Walking through a three-helix minibinder against a Pseudomonas helix-turn-helix protein

The target is a helix-turn-helix domain protein from Pseudomonas, possibly one domain of a longer chain. Proteins of this family typically bind DNA.

Target sequence: MTPQSVNSDSPHAHMQPLGGLSSWQERRAKELMLREIGSCVRISEIAEQCNLSRSHFSRAFKKNTGCSPQDWLLRMKIEKAKSLLTTWIPITEVVYECGFADHSHFTRTFSRLEGVPPKVWRRAFHHVIASTHLQTPVINPGTPNRRVRESAADSLRQARAHELRA

The binder is a 70-residue minibinder built from three helices. The starting design was:

Starting binder sequence: MSERERLLQRVRDALARLMGPSPSGEAWAERIFAGARRGMSIAELRRRVRQFEQAAEALDEFAERVLSRQ

Computed backbone of the complex, before any changes:
């Protein structure tokens, strides 16, 4: 019985997720993605910085983070978009600054992750600012309640309270 | 250096944090600068500068959270 488990069987595996990236590799990959949100960074280039093939990197990154590098990067791009949407930068510029090739792709991705189109999100943000005081608006579609029927203000406070728990 | 020029430098700094040192960030800084030259009030300029700084701060805080959590 030589199961020798696959290639993931090493004493060092206990210091990192099984088959995943080391803490250093994960942080490095995230730093590169965050720094390059607005550019055309390729996942293969990030994998190269970790000395991994693209496919190996993708599997290991998903093991560590719960989602693929491409999906993770899209989520970060949408977070940057929300920050820009809190200003008066035209949405056409937001699209390009977040590294999207065209408006249609941006709008579909934003709507999928945030639950509302970018224009609607921007309007909701400015409505909150006009009626109350700022705080970091609910920019986080990770709040499961993407259908906020109550008010944007309630959503913003709810999301912020959850973040402060961490 | 005048307050107006100081505020415009703060916009450049905030845009560099938001967009990185990119042509788009420079173009936006130039648009804000052009508006200030055309008589934008100091109060309005401060408000625009604060919007960009708050956006940059929020993005930086988000980035730090995702780097430290995972």
């Amino acid at each position: 019985m030589t199961p020798q488990s696959v290639n993931s069987d090493s004493p060092h595996a206990h210091m990192q997720p099984l088959g995943g990236l080391s803490s250093w590799q994960e942080r490095r990959a995230k730093e590169l993605m965050l720094r390059e949100i607005g550019s055309c960074v390729r996942i293969s280039e990030i994998a190269e910085q970790c000395n991994l093939s693209r496919s190996h990197f993708s599997r290991a990154f998903k093991k560590n983070t719960g989602c693929s590098p491409q999906d993770w990067l899209l989520r970060m791009k949408i977070e940057k978009a929300k920050s820009l949407l809190t200003t008066w930068i035209p949405i056409t510029e937001v699209v390009y600054e977040c590294g999207f090739a065209d408006h249609s792709h941006f709008t579909r991705t934003f709507s999928r992750l945030e639950g509302v189109p970018p224009k609607v999100w921007r309007r909701a943000f400015h409505h909150v600012i006009a009626s109350t005081h700022l705080q970091t608006p609910v920019i986080n579609p990770g709040t499961p309640n993407r259908r906020v029927r109550e008010s944007a203000a309630d959503s913003l406070r709810q999301a912020r309270a959850h973040e402060l728990r961490a | 250096m005048s307050e107006r020029e100081r505020l415009l430098q703060r916009v450049r700094d905030a845009l560099a944090r938001l967009m990185g040192p990119s042509p788009s960030g420079e173009a936006w800084a130039e648009r804000i600068f052009a508006g200030a030259r055309r008589g934008m009030s100091i109060a309005e300029l401060r408000r625009r500068v604060r919007q960009f700084e708050q956006a940059a701060e929020a993005l930086d805080e988000f980035a730090e959270r995702v780097l430290s959590r995972q």

Every structure and every binding effect described here was computed; nothing was measured in a laboratory.

In the starting model, the binder lay across several target helices and the loop that holds T87, W88 and I89. Its contacts fell into three neighborhoods. Around the target's W88, the binder used W28 and I32 from its second helix and R48, Q51 and F52 from its third. Near the target's K80, L84 and E97, it used L18, M19, S24 and L59. At the far end of the third helix, F62, V66 and L67 covered a mostly greasy surface formed by the target's L34, W72 and M76, with the charged residues K30, E31 and E79 close by. Further contacts came from A55, against the target's S83, and R65, which formed a salt bridge with the target's E163.

Each variant below was built on the best design so far and compared with it. A mutation was carried forward only if its variant became the new best design.

1. The first variant carried I32G. I32, in the binder's second helix, rested its greasy side chain against the target's W88. Predicted affinity after I32G stood far below that of the best design so far, which stayed in place. The model found no placement it could trust, so there are no new contacts to read. A likely reason is that glycine has no side chain to offer the large aromatic ring of W88.

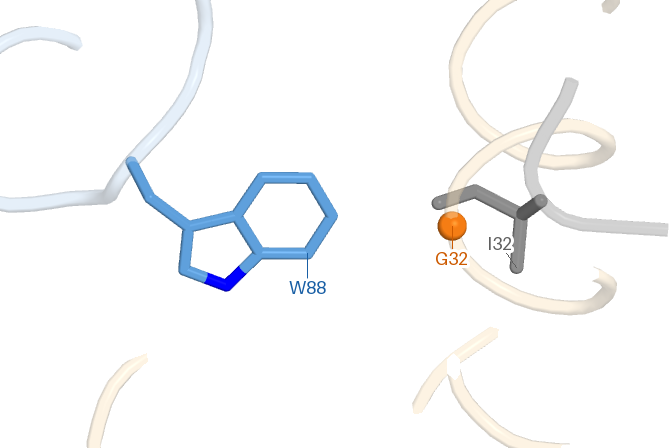
Close-up of I32G, with the old side chain in gray, the new one in orange and the target's W88 in blue. Dashes in these pictures mark polar contacts in a single prediction; some don't hold up in repeat predictions, and the text doesn't count them.

2. This variant combined M19F and I42E. M19, in the loop after the first helix, lay against the target's E97; I42, in the third helix, had no lasting contact with the target. Relative to the best design so far, the pair was predicted to make a much poorer binder, and neither mutation was kept. No reliable pose emerged. Phenylalanine is bulkier and more rigid than methionine, and glutamate brings a charge, but this variant alone cannot say which change mattered.

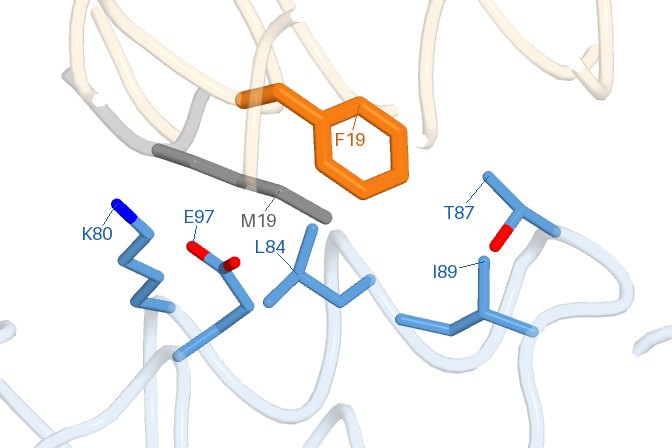
Close-up of M19F, with the target's K80, L84, T87, I89 and E97.

3. Next came S22K. S22, in the same loop as M19, made only slight contact with the target's E97. With S22K, the complex was predicted to be about as stable as before, so the best design so far did not change. K22 formed no lasting contact, despite its positive charge and the acid nearby. The binder's W28, I32 and F52 also lost their packing on the target's W88, a loss that the level prediction leaves unexplained.

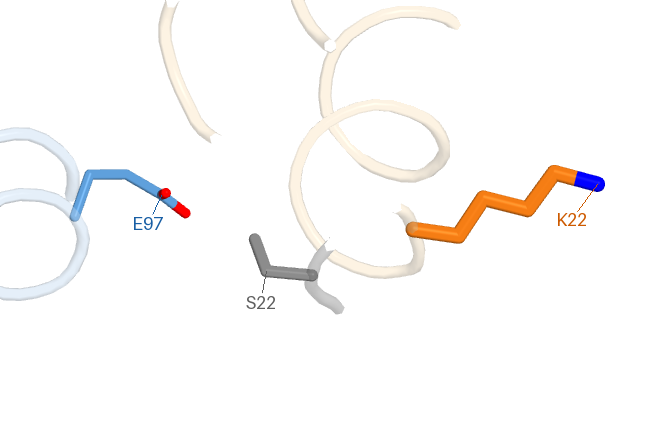
Close-up of S22K beside the target's E97.

4. Two mutations in the third helix were made together, R48N and F62E. R48 lay along the target's W88, while F62 covered the target's M76 and E79. The pair was predicted to weaken binding greatly, and it was dropped. The model gave no dependable pose. The likely trouble is a shorter, uncharged side chain at W88 combined with a negative charge placed near the target's own E79, though the two effects cannot be separated here.

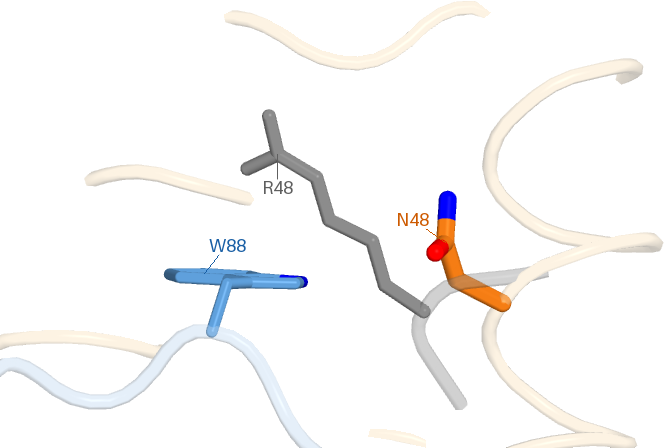
Close-up of R48N, laid onto the earlier design's pose, with the target's W88.

5. R48H tested the same arginine alone. R48 still packed on the target's W88. Predicted binding after R48H was much weaker, and the best design so far kept its arginine. Again the model could not place the binder with confidence. Histidine is aromatic, but it is shorter than arginine and often uncharged, so it probably could not replace arginine's long, positively charged reach across the tryptophan.

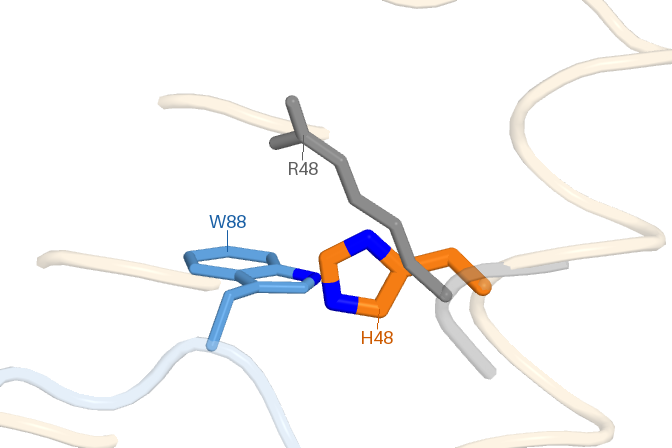
Close-up of R48H, laid onto the earlier design's pose, with the target's W88.

6. This variant joined F62M to L67V, both near the end of the third helix. F62 packed on the target's M76 and E79. L67 packed on K30, E31 and L34, and its backbone hydrogen-bonded to R27. Predicted affinity stood far below that of the best design so far, which was retained. No trustworthy pose was found. Both replacements are greasy, so greasiness alone seems not to be enough; the lost aromatic ring and the smaller residue at 67 are both possible causes.

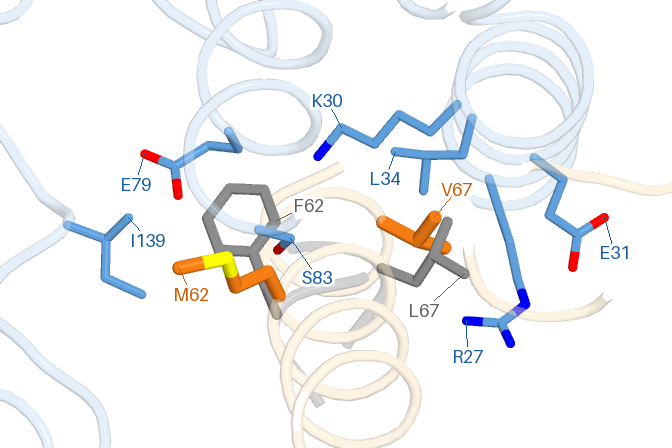
Close-up of F62M and L67V, laid onto the earlier design's pose, with the target's R27, K30, E31, L34, E79, S83 and I139.

7. F62V changed the phenylalanine by itself, the residue resting on the target's M76 and E79. Relative to the best design so far, F62V was predicted to make a much poorer binder, and it was not kept. The computed pose was too uncertain to read. Valine is far smaller than phenylalanine and has no ring, so it probably left much of this patch uncovered.

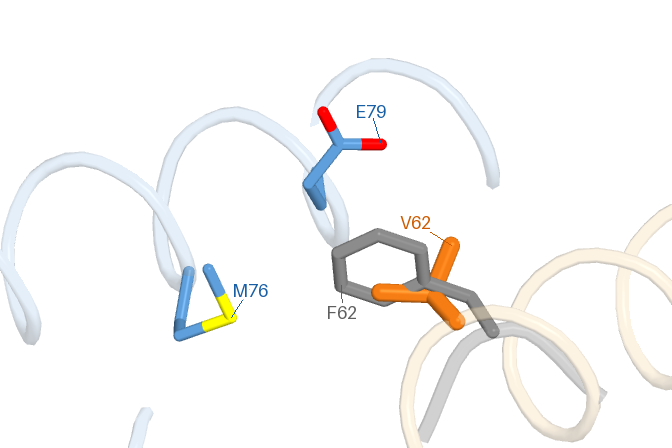
Close-up of F62V, with the target's M76 and E79.

8. F52M altered a residue in the middle of the third helix, where F52 packed on the target's T87, W88 and I89. With F52M, the complex was predicted to be much less stable, so F52 remained. The model offered no pose worth interpreting. Methionine is greasy too, but long and flexible, and it may have settled poorly against this loop.

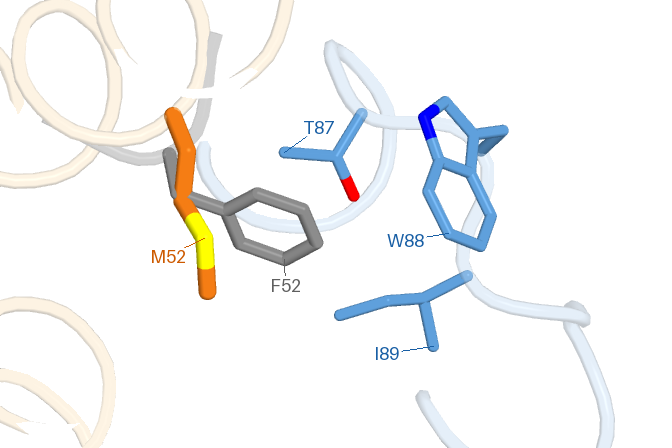
Close-up of F52M, laid onto the earlier design's pose, with the target's T87, W88 and I89.

9. A63K placed a long, charged side chain late in the third helix, where A63 only grazed the target's L34. A63K was predicted to have almost no effect on binding, and the best design so far stood. The binder shifted in its modelled pose, and K63 now packed on L34. The greasy part of lysine's chain can cover a leucine, but that gain brought no predicted advantage.

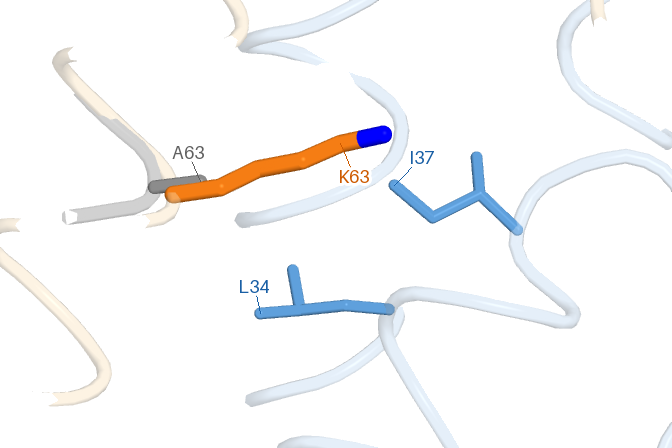
Close-up of A63K, with the target's L34 and I37.

10. Q51W replaced a polar residue in the third helix whose side chain hydrogen-bonded to the target's W88. Predicted binding after Q51W was much weaker, and glutamine stayed. No confident placement came out of the model. Tryptophan is much larger than glutamine and lacks its amide group, so it probably crowded the site while giving up the polar contact.

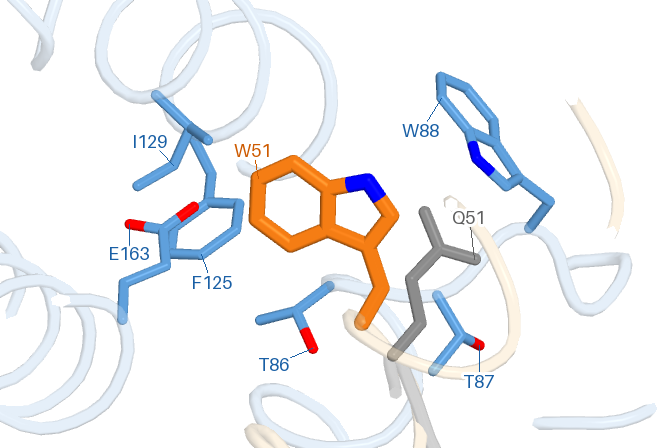
Close-up of Q51W, with the target's T86, T87, W88, F125, I129 and E163.

11. This variant paired G20S, in the loop after the first helix, with A63I, in the third helix. G20 had no lasting contact with the target, and A63 only grazed its L34. Predicted affinity stood above that of the best design so far, so both mutations were carried forward. The pose shifted. S20 now lightly touched the target's K80 and E97, and I63 still only grazed L34. Meanwhile S24 lost its hydrogen bond to E97, A55 its packing on S83, and V66 its backbone hydrogen bond to K30. The contacts do not explain the gain, and the credit cannot be divided between the two mutations.

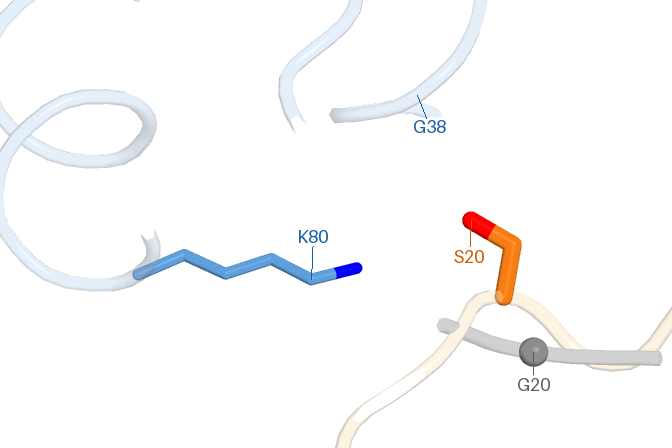
Close-up of G20S, with the target's G38 and K80.

12. F62R and Q70E were made together. In the new best design, F62 packed on the target's M76, E79 and P141, and Q70, at the binder's tail, lightly touched S23, E26 and R27. Relative to the best design so far, the pair was predicted to make a poorer binder, and it was discarded. The pose shifted. R62 formed a salt bridge with E79 but gave up M76 and P141, while E70 held no lasting contact. I63 gained packing on L34, and V66 a backbone hydrogen bond to K30. One new charge pair probably did not repay the lost greasy contact, though Q70E may have contributed.

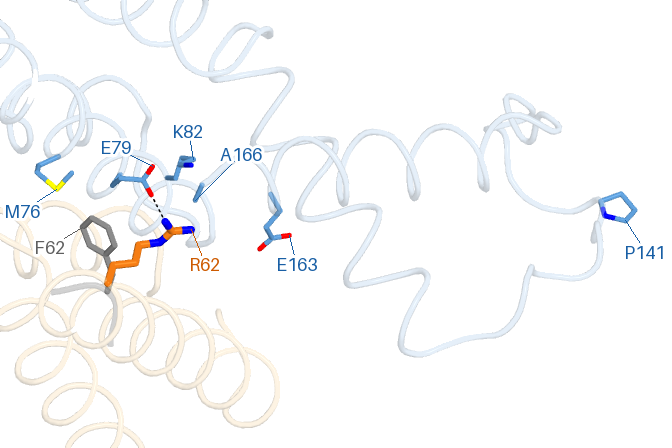
Close-up of F62R, with the target's M76, E79, K82, P141, E163 and A166.

13. M19F returned, this time without I42E. M19 packed on the target's E97. With M19F, the complex was predicted to be much less stable, and methionine stayed. The model reached no dependable pose. Since the mutation was tested alone, the predicted harm belongs to it; the bulkier, stiffer ring probably fits this spot less easily than methionine's flexible chain.

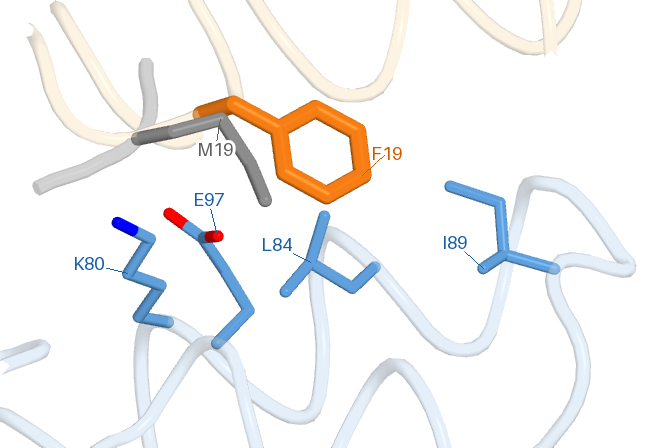
Close-up of M19F, with the target's K80, L84, I89 and E97.

14. L59I and L67F changed two leucines of the third helix. L59 packed on the target's K80; L67 packed on K30, E31 and L34, with its backbone hydrogen-bonded to R27. The pair was predicted to weaken binding greatly, and both leucines were kept. No credible pose resulted. Isoleucine differs from leucine only in shape, whereas phenylalanine is clearly larger, so crowding at 67 is a plausible cause, but the variant does not isolate it.

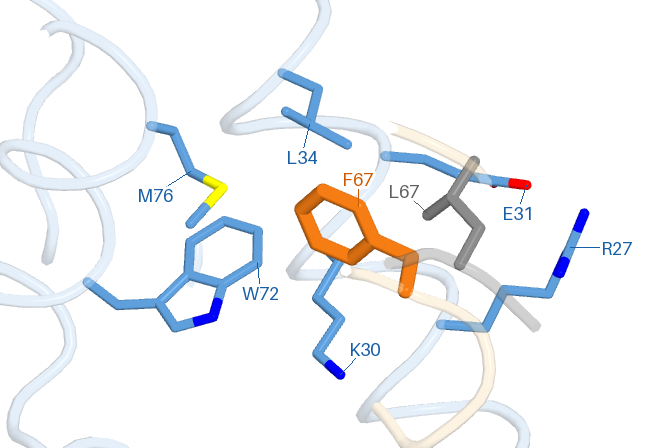
Close-up of L67F, laid onto the earlier design's pose, with the target's R27, K30, E31, L34, W72 and M76.

15. Q70V changed the tail residue, whose glutamine made light contact with the target's S23, E26 and R27. Predicted binding after Q70V was about the same, so the best design so far was unchanged. The modelled pose was a different one, and V70 had no lasting contact with the target. The glutamine's slight touches probably contributed little to begin with.

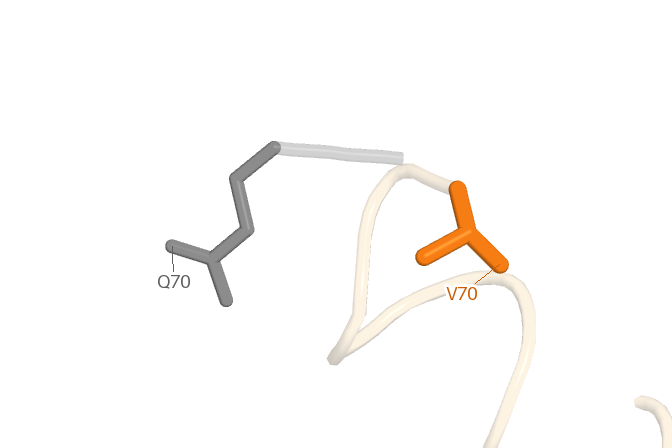
Close-up of Q70V, with the old binder laid onto the new pose and no target residue near enough to draw.

16. F52L revisited the middle of the third helix, where F52 packed on the target's T87, W88 and I89. Predicted affinity after F52L stood above that of the best design so far, and the mutation was carried forward. L52 kept its packing on T87 and W88 but not on I89, so the number of neighbors does not explain the gain. Perhaps the more compact leucine, shorter than methionine and without phenylalanine's ring, simply fits better.

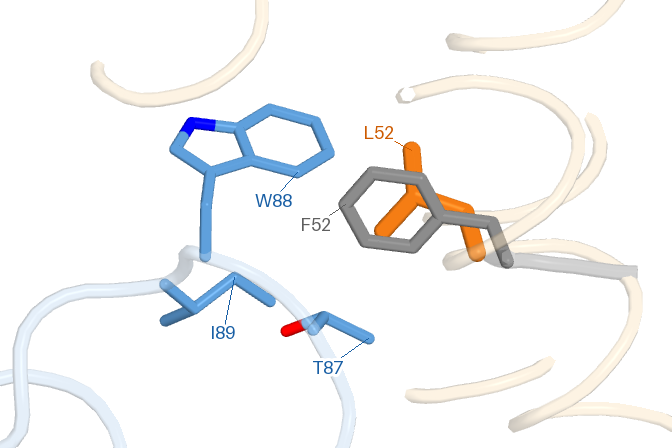
Close-up of F52L, with the target's T87, W88 and I89.

17. M40E and L52I came together. M40, in the loop before the third helix, had no lasting contact with the target, and L52 packed on T87 and W88. Relative to the best design so far, the pair was predicted to make a poorer binder, and it was set aside. E40 still touched nothing steadily, and I52 kept both of leucine's neighbors. M19 even gained packing on I89, W28 gained packing on W88, and S24 gained a hydrogen bond to E93. The contacts therefore do not account for the drop, nor do they show which mutation caused it.

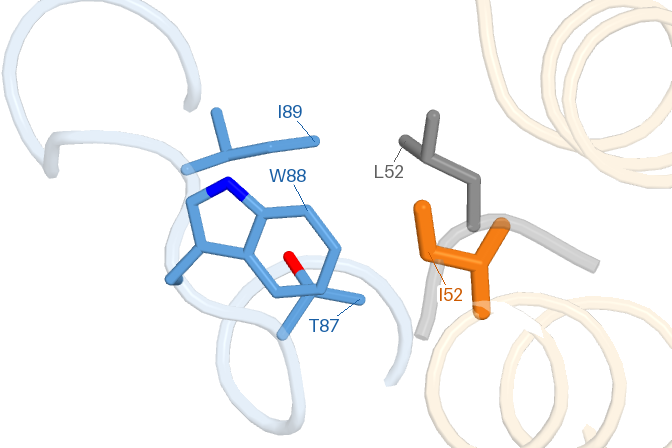
Close-up of L52I, with the target's T87, W88 and I89.

18. W28A cut a large aromatic residue in the second helix down to a methyl group. W28 packed on the target's I89 and E93. With W28A, the complex was predicted to be much more stable, and the mutation was carried forward. A28 itself only brushed E93. Around it, I32 gained packing on E93, L52 gained packing on I89, and R48 gained a backbone hydrogen bond to W88. Removing the bulky ring probably made room for these neighbors to settle closer.

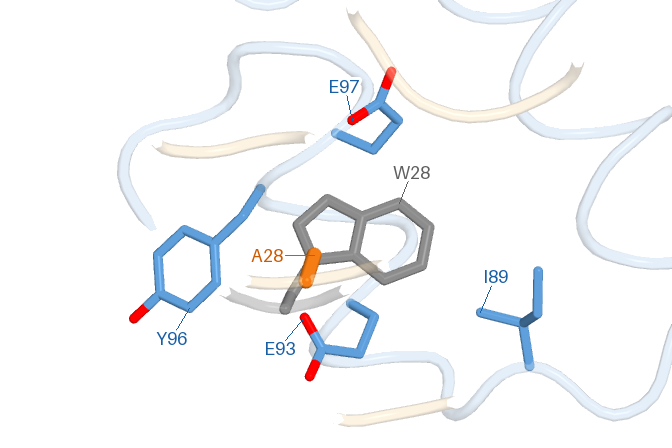
Close-up of W28A, with the target's I89, E93, Y96 and E97.

19. R48L tested a greasy side chain in place of the arginine, which packed on the target's W88 and hydrogen-bonded to it through its backbone. R48L was predicted to weaken binding greatly, and arginine stayed. L48 had no lasting contact with the target, and I32, M40 and L52 all lost their packing on W88. Leucine is shorter and uncharged, so it probably could not hold the tryptophan as arginine does.

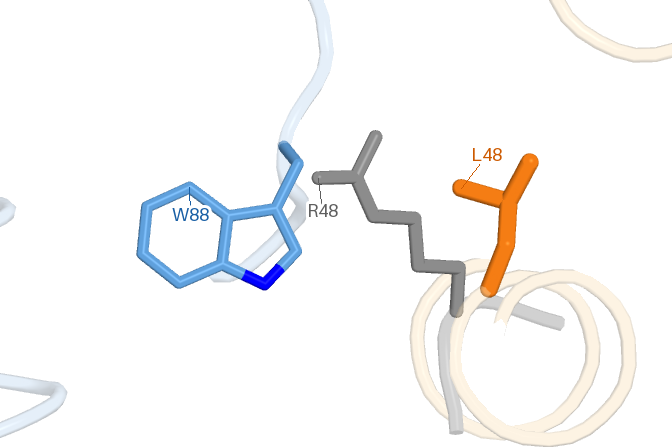
Close-up of R48L, with the target's W88.

The best design overall was the one reached with W28A. It carries G20S, W28A, F52L and A63I, and its predicted binding is far stronger than that of the starting design.

Final binder sequence: MSERERLLQRVRDALARLMSPSPSGEAAAERIFAGARRGMSIAELRRRVRQLEQAAEALDEFIERVLSRQ

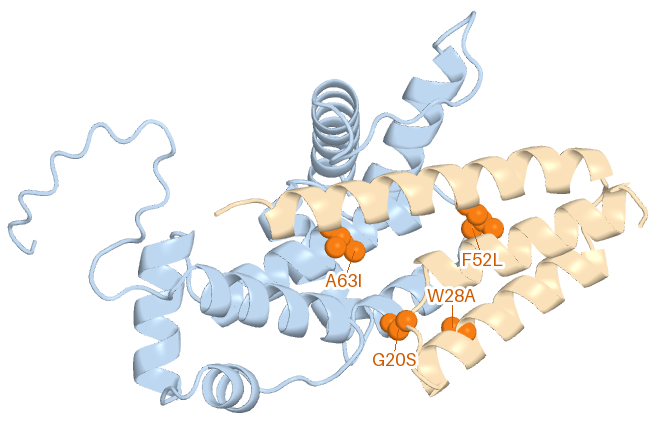
The whole final complex, with the target in pale blue, the binder in pale orange and the side chains that differ from the start as orange spheres.

What does this target want from a binder? The predictions favor treating W88 and its loop as the center of the interface. Position 48 should stay arginine: histidine and leucine each failed badly alone, and asparagine did so alongside F62E. Position 32 needs a greasy side chain, not glycine. Position 52 favors leucine over phenylalanine, and methionine did poorly; isoleucine remains in doubt because it was tested with M40E. Position 28 favors a small residue, alanine, over tryptophan. Glutamine suits position 51, where tryptophan was predicted to be very harmful.

At the far end of the third helix, position 62 calls for a large aromatic side chain over the target's M76 and E79. Valine failed alone, while methionine, glutamate and arginine all fared worse in pairs. Leucines at 59 and 67 appear worth keeping, though they were changed only alongside other mutations. Near the target's E97, methionine at 19 is favored over phenylalanine. S20 hydrogen-bonds to E97 in the final model, but its benefit was never separated from that of A63I.

Positions 22 and 70 look forgiving: S22K and Q70V changed little, as did A63K at position 63. The broader lesson is to avoid extra bulk near W88 and E97, and to avoid trading the greasy cover over M76 for charge. Counting contacts is not enough either, since the predicted gain from W28A came with the loss of a large side chain that had been touching the target.